User: The target is a eukaryotic adenylate kinase isoenzyme 6 homolog, and the binder is a 70-residue minibinder. Where do they meet?

Target: MVRKRPNILVTGTPGTGKTTTSSALAEATQLRHINVGDLVKAKNLHDGWDDELDCYIINEDLVCDELEDTMEEGGNIVDYHGCDFFPERWFDLVVVLQTDNTVLYDRLTRRGYSESKLSNNIECEIFQTLLEEAKESYLQDIVLPLKSDSIQDISTNLSTLTEWIRRWQPST

Starting binder: MRRYRGMSLEELRREYRERLRELIEFMRKHSEALPHGSPEEQKKRRKEYDEKLEEVFELREEIKKKIRAQ

Folding the sequences together gives this model.
Amino acid sequence: MVRKRPNILVTGTPGTGKTTTSSALAEATQLRHINVGDLVKAKNLHDGWDDELDCYIINEDLVCDELEDTMEEGGNIVDYHGCDFFPERWFDLVVVLQTDNTVLYDRLTRRGYSESKLSNNIECEIFQTLLEEAKESYLQDIVLPLKSDSIQDISTNLSTLTEWIRRWQPST
Amino acid sequence: MRRYRGMSLEELRREYRERLRELIEFMRKHSEALPHGSPEEQKKRRKEYDEKLEEVFELREEIKKKIRAQ
């Protein structure tokens, strides 16, 4: 696959700033921001609603079918709180945002998460579940954990990622 | 200190769930207080948090060891 601009996955536990970072990065680099959560709703790429977790039951095959042509074009920043069902060939970099447990707790509480949903997400962040999943699903060389505790961290991450995108070259 | 050594897998899982519950309750009680207390109070709360987190981490590691041991 020879795309002229990179594809980047920005993943992490809900509340780690994926959408904020992805949106700002897209604006800075003119890459396309793809919010998978929004896409799933807009295109009905799901198998219904999970009342326990207050979320759609994503249909992974439909999401992959929907995005295949777009990912072949390149130049995408995919924003989602999962990572392990996307084809490995889609991504040139997998960013895993990490947030201090107490900061994450405060953010999710402000979002109005139920006690159950909040506890599940905090446990996932304590043990870095997304990072472990990314390391199992992608080559270690393209998995990049980044601290995302503050606005300053987001600004630093934007600089790092913008520079990475500028230097990126297609594989030969 | 290996305070969980000798516990069964079931005992470790029960202990893990209880320590995790206590950690999350600590976060609930102190979530808005962390930025407002004196520097000494903030440091003390952070130390207590770190200790509770360490207990949760140690239990998870002991559970992993038990699962691998046959």

Expert: The binder's two helices lie against a mostly helical site between target Asp100 and Phe127. Below, residues numbered 100 or higher are the target's, and lower ones are the binder's. All structures and outcomes here are predictions, with no measured affinities behind them.

User: Does predicted binding rise after Met27Ile and Val56Trp?

Expert: No, it falls sharply. Met27, in helix 1, rests against target Tyr105 and Ile122, and Val56, in helix 2, against Phe127. The variant has no reliable pose, so its contacts are unknown. Branched isoleucine or bulky tryptophan may fit these spots poorly.

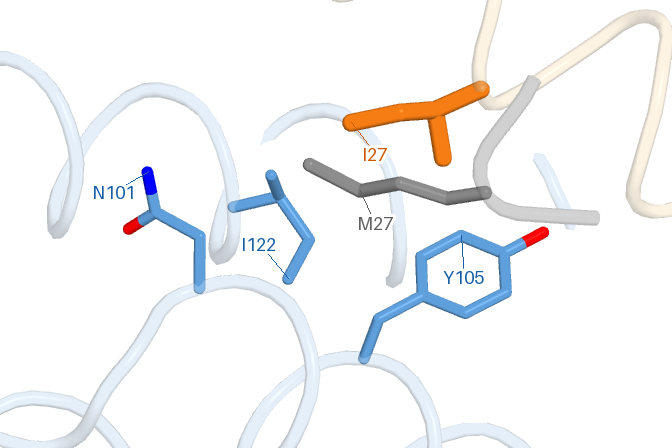
Met27Ile near target Asn101, Tyr105 and Ile122, with the old side chain gray, the new one orange and target residues blue. Here and below, any dashes link polar atoms that lie close in one sampled model; some don't hold up in repeat predictions, and the text doesn't count them.

User: After Leu53Phe and Arg60His, how well is the binder expected to bind?

Expert: Probably less well than before. In helix 2, Leu53 meets target Ile126 and Arg60 lies along Phe127. The variant's placement is uncertain, but rigid rings may follow this greasy surface less easily than flexible chains.

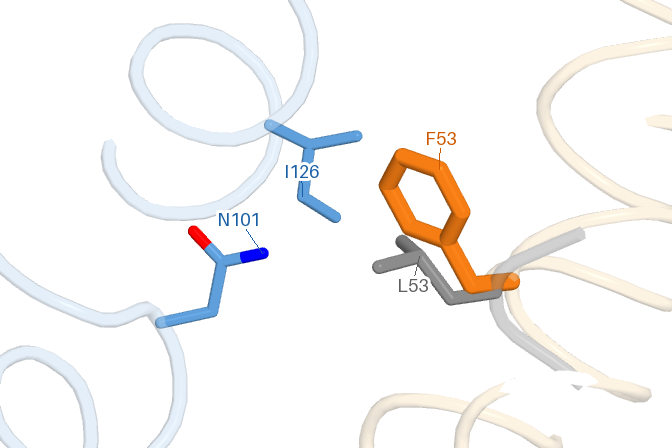
Leu53Phe near target Asn101 and Ile126.

User: If built, would a Leu20Gln, Val56Pro and Arg60Asp variant be expected to beat the starting design?

Expert: Probably not; it would fall far short. Leu20 touches target Glu123, while Val56 and Arg60 lean on Phe127. No dependable pose emerges. Proline could disrupt helix 2, and glutamine and aspartate offer less nonpolar surface.

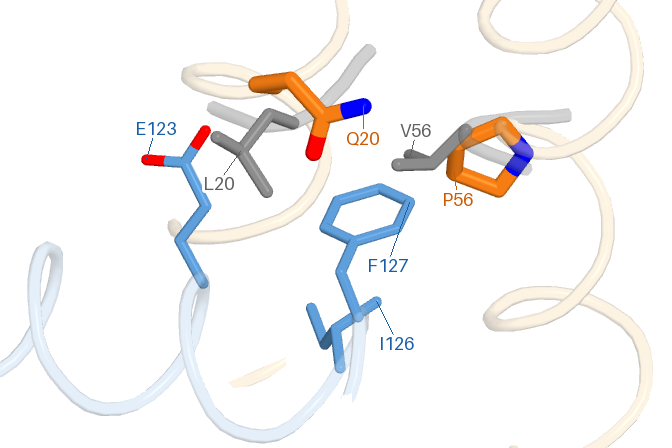
Leu20Gln and Val56Pro, laid onto the earlier design's pose, near target Glu123, Ile126 and Phe127.

User: True or false: Arg46Asp, Leu53Ile and Phe57Leu would together improve predicted binding.

Expert: False, the variant would badly underperform. Arg46, in helix 2, has no steady partner at this stage, while Leu53 and Phe57 cover target Ile126 and Phe127. The variant cannot be placed confidently, and the charge reversal and the reshaped hydrophobic contacts are both possible causes.

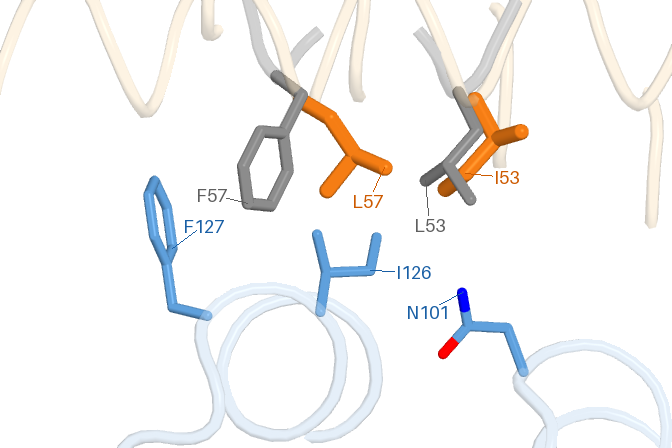
Phe57Leu and Leu53Ile near target Asn101, Ile126 and Phe127.

User: Does modelled binding rise with Met27Leu, Ser31Val and Arg60Met?

Expert: No, it drops steeply. Met27 and Ser31 both touch target Tyr105, and Arg60 touches Phe127. Valine might crowd the tyrosine, but with an unresolved pose and simultaneous edits, none can be singled out.

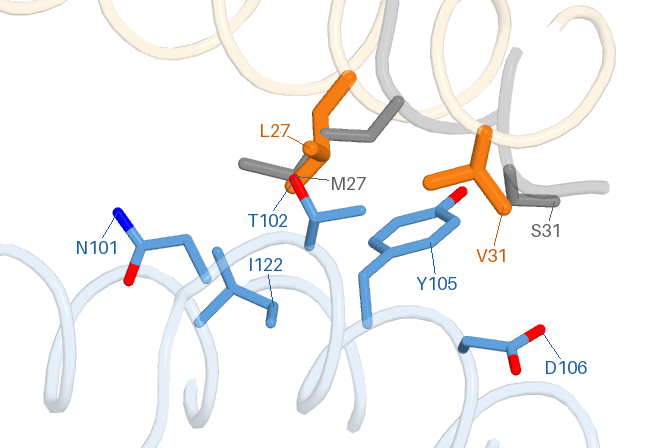
Met27Leu and Ser31Val near target Asn101, Thr102, Tyr105, Asp106 and Ile122.

User: How does predicted binding fare after Leu20Phe?

Expert: It is probably better than before, and this variant becomes the current lead. Leucine contacts target Glu123, whereas phenylalanine also reaches Ser119, and nearby Ile24 shifts from Ser119 to Ile122. The broader ring plausibly covers more of this target helix.

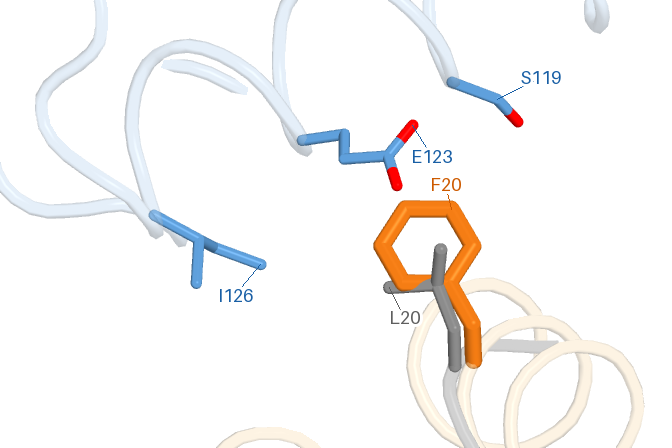
Leu20Phe near target Ser119, Glu123 and Ile126.

User: Would a Leu23Ala and Ser31Ala variant be expected to beat the current lead?

Expert: Probably not; it would trail by a wide margin. In helix 1, Leu23 only grazes target Ile126, and Ser31 sits against Tyr105. No trustworthy pose remains. Leu23 may support the binder's own fold, or the serine hydroxyl may matter.

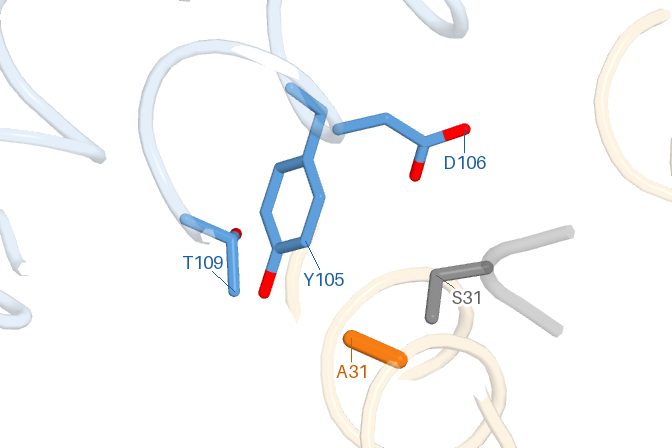
Ser31Ala near target Tyr105, Asp106 and Thr109.

User: True or false: Arg28Phe would outperform the current lead in predicted binding.

Expert: False, it would do far worse. Arg28, in helix 1, only brushes target Tyr105 in the current lead, yet this edit alone leaves the pose uncertain. So light a contact does not explain the loss.

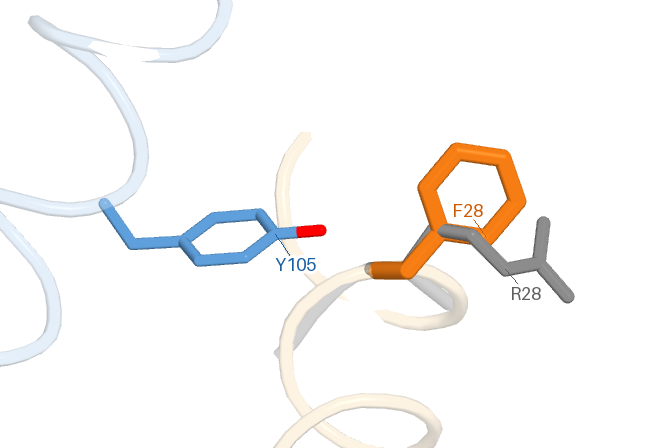
Arg28Phe near target Tyr105.

User: Does computed binding rise after Glu32Gln and Pro35Lys?

Expert: Yes, it rises, and both edits carry forward. Glu32 skims target Arg110, while glutamine has no steady partner. Pro35, toward the end of helix 1, makes no lasting contact, but lysine forms a salt bridge with Asp106, despite lying near like-charged Arg110. Elsewhere, Met27 trades Ile122 for Thr102, and Arg46 gains a hydrogen bond to Thr102. Reaching Asp106 may help, though neither edit is tested alone.

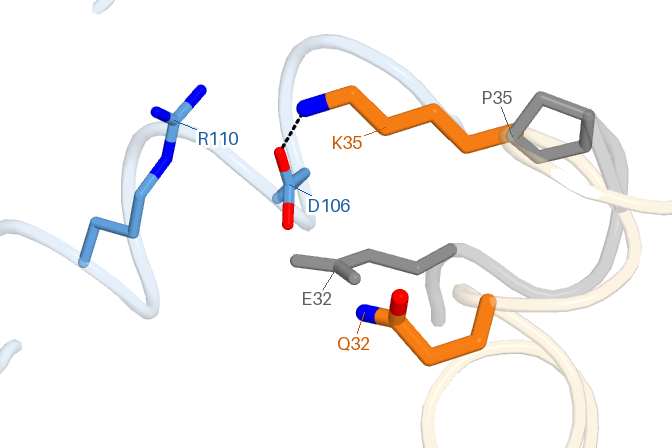
Pro35Lys and Glu32Gln near target Asp106 and Arg110.

User: After Ile24Phe and Lys35Arg, what is the binding prediction?

Expert: Probably weaker than before. Position 24 exchanges target Ile122 for Tyr105, Leu118 and Ser119. Arg35 keeps the Asp106 salt bridge and adds Val103, still close to Arg110. Met27 picks up Asn101 and Ile122, but Arg46 loses its Thr102 hydrogen bond. The larger side chains may nudge the binder into a poorer fit despite touching more.

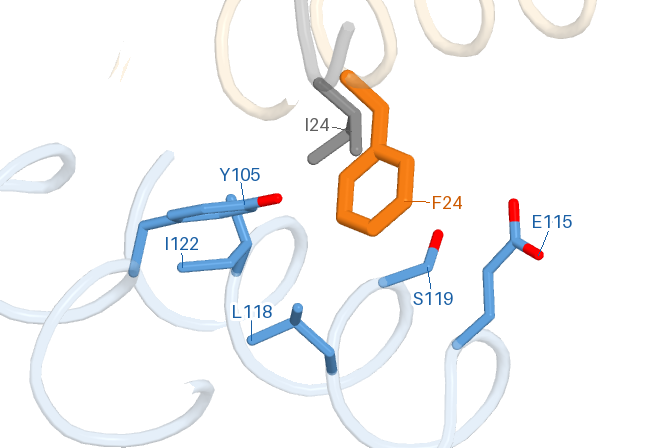
Ile24Phe near target Tyr105, Glu115, Leu118, Ser119 and Ile122.

User: If built, would an Arg46Glu and Phe57Glu variant be predicted to beat the current lead?

Expert: Probably not; it would fall well behind. Arg46 now forms a salt bridge with target Asp100 and a hydrogen bond to Thr102, while Phe57 covers Ile126 and Phe127. The new pose is unreliable, but one glutamate could repel Asp100 and the other would bring charge to a hydrophobic patch.

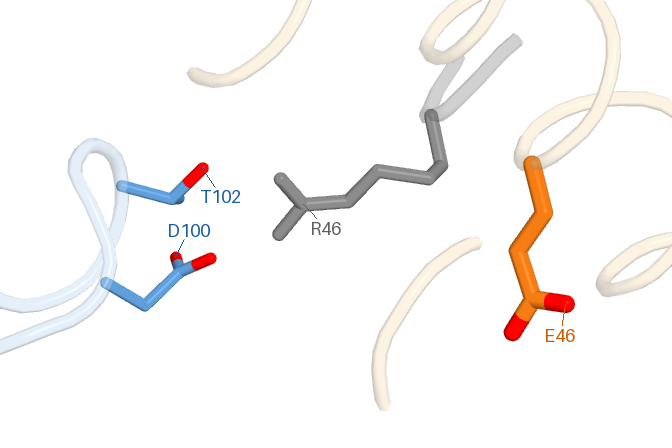
Arg46Glu near target Asp100 and Thr102.

User: True or false: Phe20Asn, Arg28Val and Arg46Ser would together strengthen modelled binding.

Expert: False, the variant would be much weaker. It gives up the ring against target Ser119 and Glu123, the arginine beside Tyr105, and the arginine linking Asp100 and Thr102. No clear pose results, and the shorter replacements probably cannot reach as far.

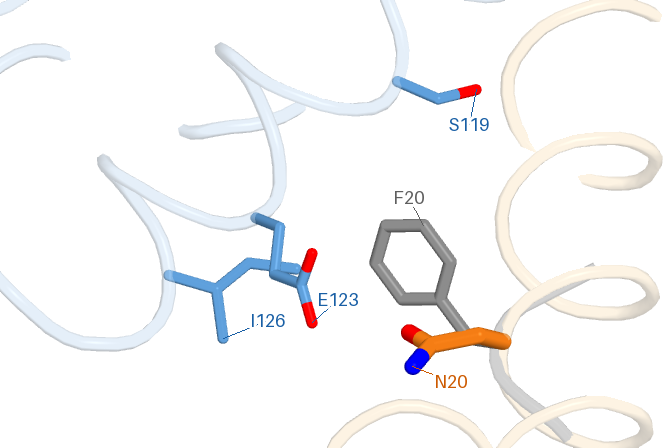
Phe20Asn, laid onto the earlier design's pose, near target Ser119, Glu123 and Ile126.

User: Does predicted binding rise after His30Trp?

Expert: No, it falls. His30, in helix 1, has no steady partner, whereas tryptophan presses on target Thr102. Met27, Leu34 and Arg46 all lose their hold on that threonine, although Met27 gains Asn101 and Ile122 and Ser31 hydrogen-bonds to Asp106. The large ring seems to displace better contacts than it supplies.

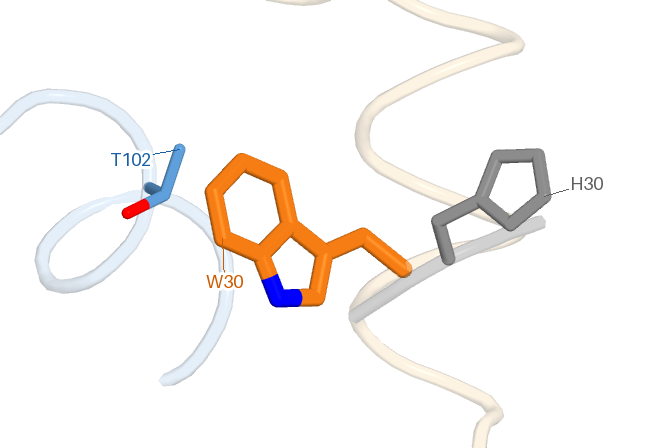
His30Trp near target Thr102.

User: After Met27Leu, Lys35Met and Phe57Met, how well is the binder expected to bind?

Expert: Probably better than before, making this the current lead. Leu27 keeps target Thr102 and Tyr105. Met35 replaces the salt bridge with close contact against Val103 and Asp106, removing a positive charge near Arg110. Met57 touches Ile126 and Phe127 more lightly than phenylalanine does. Elsewhere, His36 gains a hydrogen bond to Arg110, Ile24 regains Ser119, and Tyr49 settles against Asn101. Relieving repulsion may help, but the credit belongs to the set. Met27Leu also appears in an earlier losing variant, so its context seems to matter.

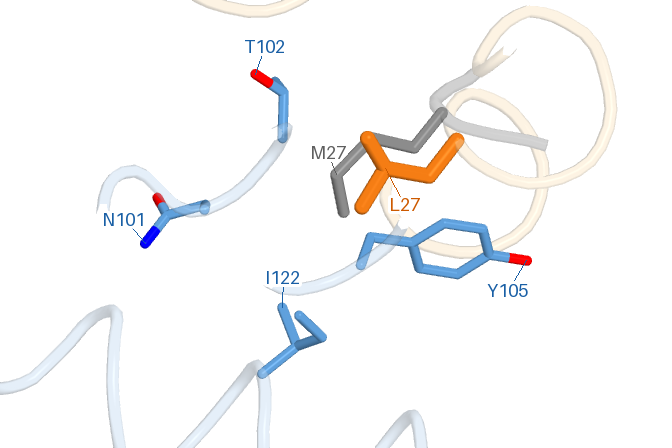
Met27Leu near target Asn101, Thr102, Tyr105 and Ile122.

User: Would a Tyr49Phe and Met57Lys variant be expected to beat the current lead?

Expert: Probably not; they'd be about even, so neither edit is kept. Phe49, in helix 2, loses the hydrogen bond to target Asn101 but still rests on Asn101 and Thr102. Lys57 lies against Ile126, presumably through its carbon chain, and leaves Phe127. Arg28 gains a hydrogen bond with Tyr105 involving the backbone. The tyrosine hydroxyl may be dispensable, or gains may offset losses.

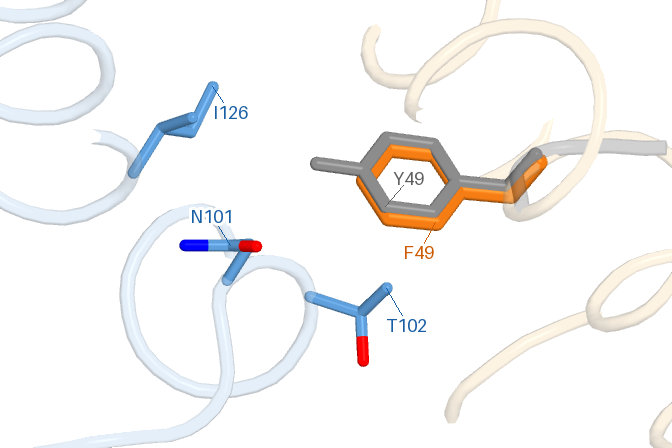
Tyr49Phe near target Asn101, Thr102 and Ile126.

User: True or false: Leu27Met, Met35Arg and Arg46Ala would together improve predicted binding.

Expert: False, the variant would underperform heavily. Met27 keeps target Thr102 and Tyr105, and Arg35 touches Val103 and forms a salt bridge with Asp106, but Ala46 loses the bridge to Asp100. The His36 bond to Arg110 also disappears, as does the packing of Ile24 against Ser119 and Tyr49 against Asn101. Losing Arg46 is a plausible cause, since every variant replacing it fares far worse, though always alongside other edits.

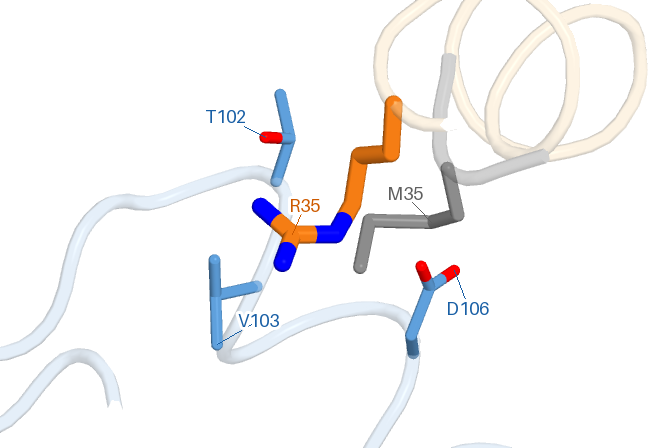
Met35Arg near target Thr102, Val103 and Asp106.

User: Which design is best overall?

Expert: The one carrying Leu20Phe, Met27Leu, Glu32Gln, Pro35Met and Phe57Met. It is predicted to bind far better than the start, with a confidently modelled interface.

Final binder: MRRYRGMSLEELRREYRERFRELIEFLRKHSQALMHGSPEEQKKRRKEYDEKLEEVMELREEIKKKIRAQ

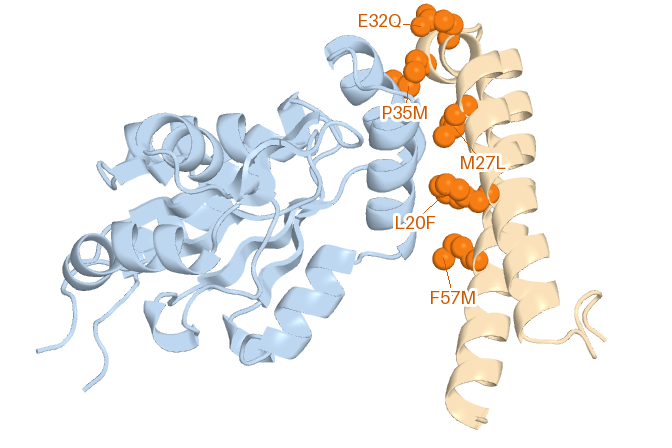
The final complex, with the target pale blue, the binder pale orange and side chains that differ from the start as orange spheres.

User: What does this target want from a binder?

Expert: The predictions favor well-fitted nonpolar contacts supported by polar links. On helix 1, they favor an aromatic ring at position 20 against target Ser119 and Glu123, the only gain traced to a single edit. Medium hydrophobic side chains suit the rest: Ile24 on Ser119 and Ile122, Leu27 and Leu34 around Thr102, and uncharged Met35 on Val103 and Asp106. Small Ser31 joins Leu27 against Tyr105, with Arg28 nearby.

On helix 2, they favor Tyr49 or a similar ring against target Asn101 and Thr102, Leu53 on Ile126, and Val56 and long-chained Arg60 on Phe127. Position 57 appears more tolerant. The polar links are Tyr16 to Glu123, His36 to Arg110 and Arg46 to Asp100.

The predictions disfavor phenylalanine at 28 and tryptophan at 30. Less certainly, because the edits come in groups, they argue against replacing Arg46 or Ser31, a ring at 24, arginine at 35, proline within helix 2, and acidic side chains facing target Ile126 and Phe127.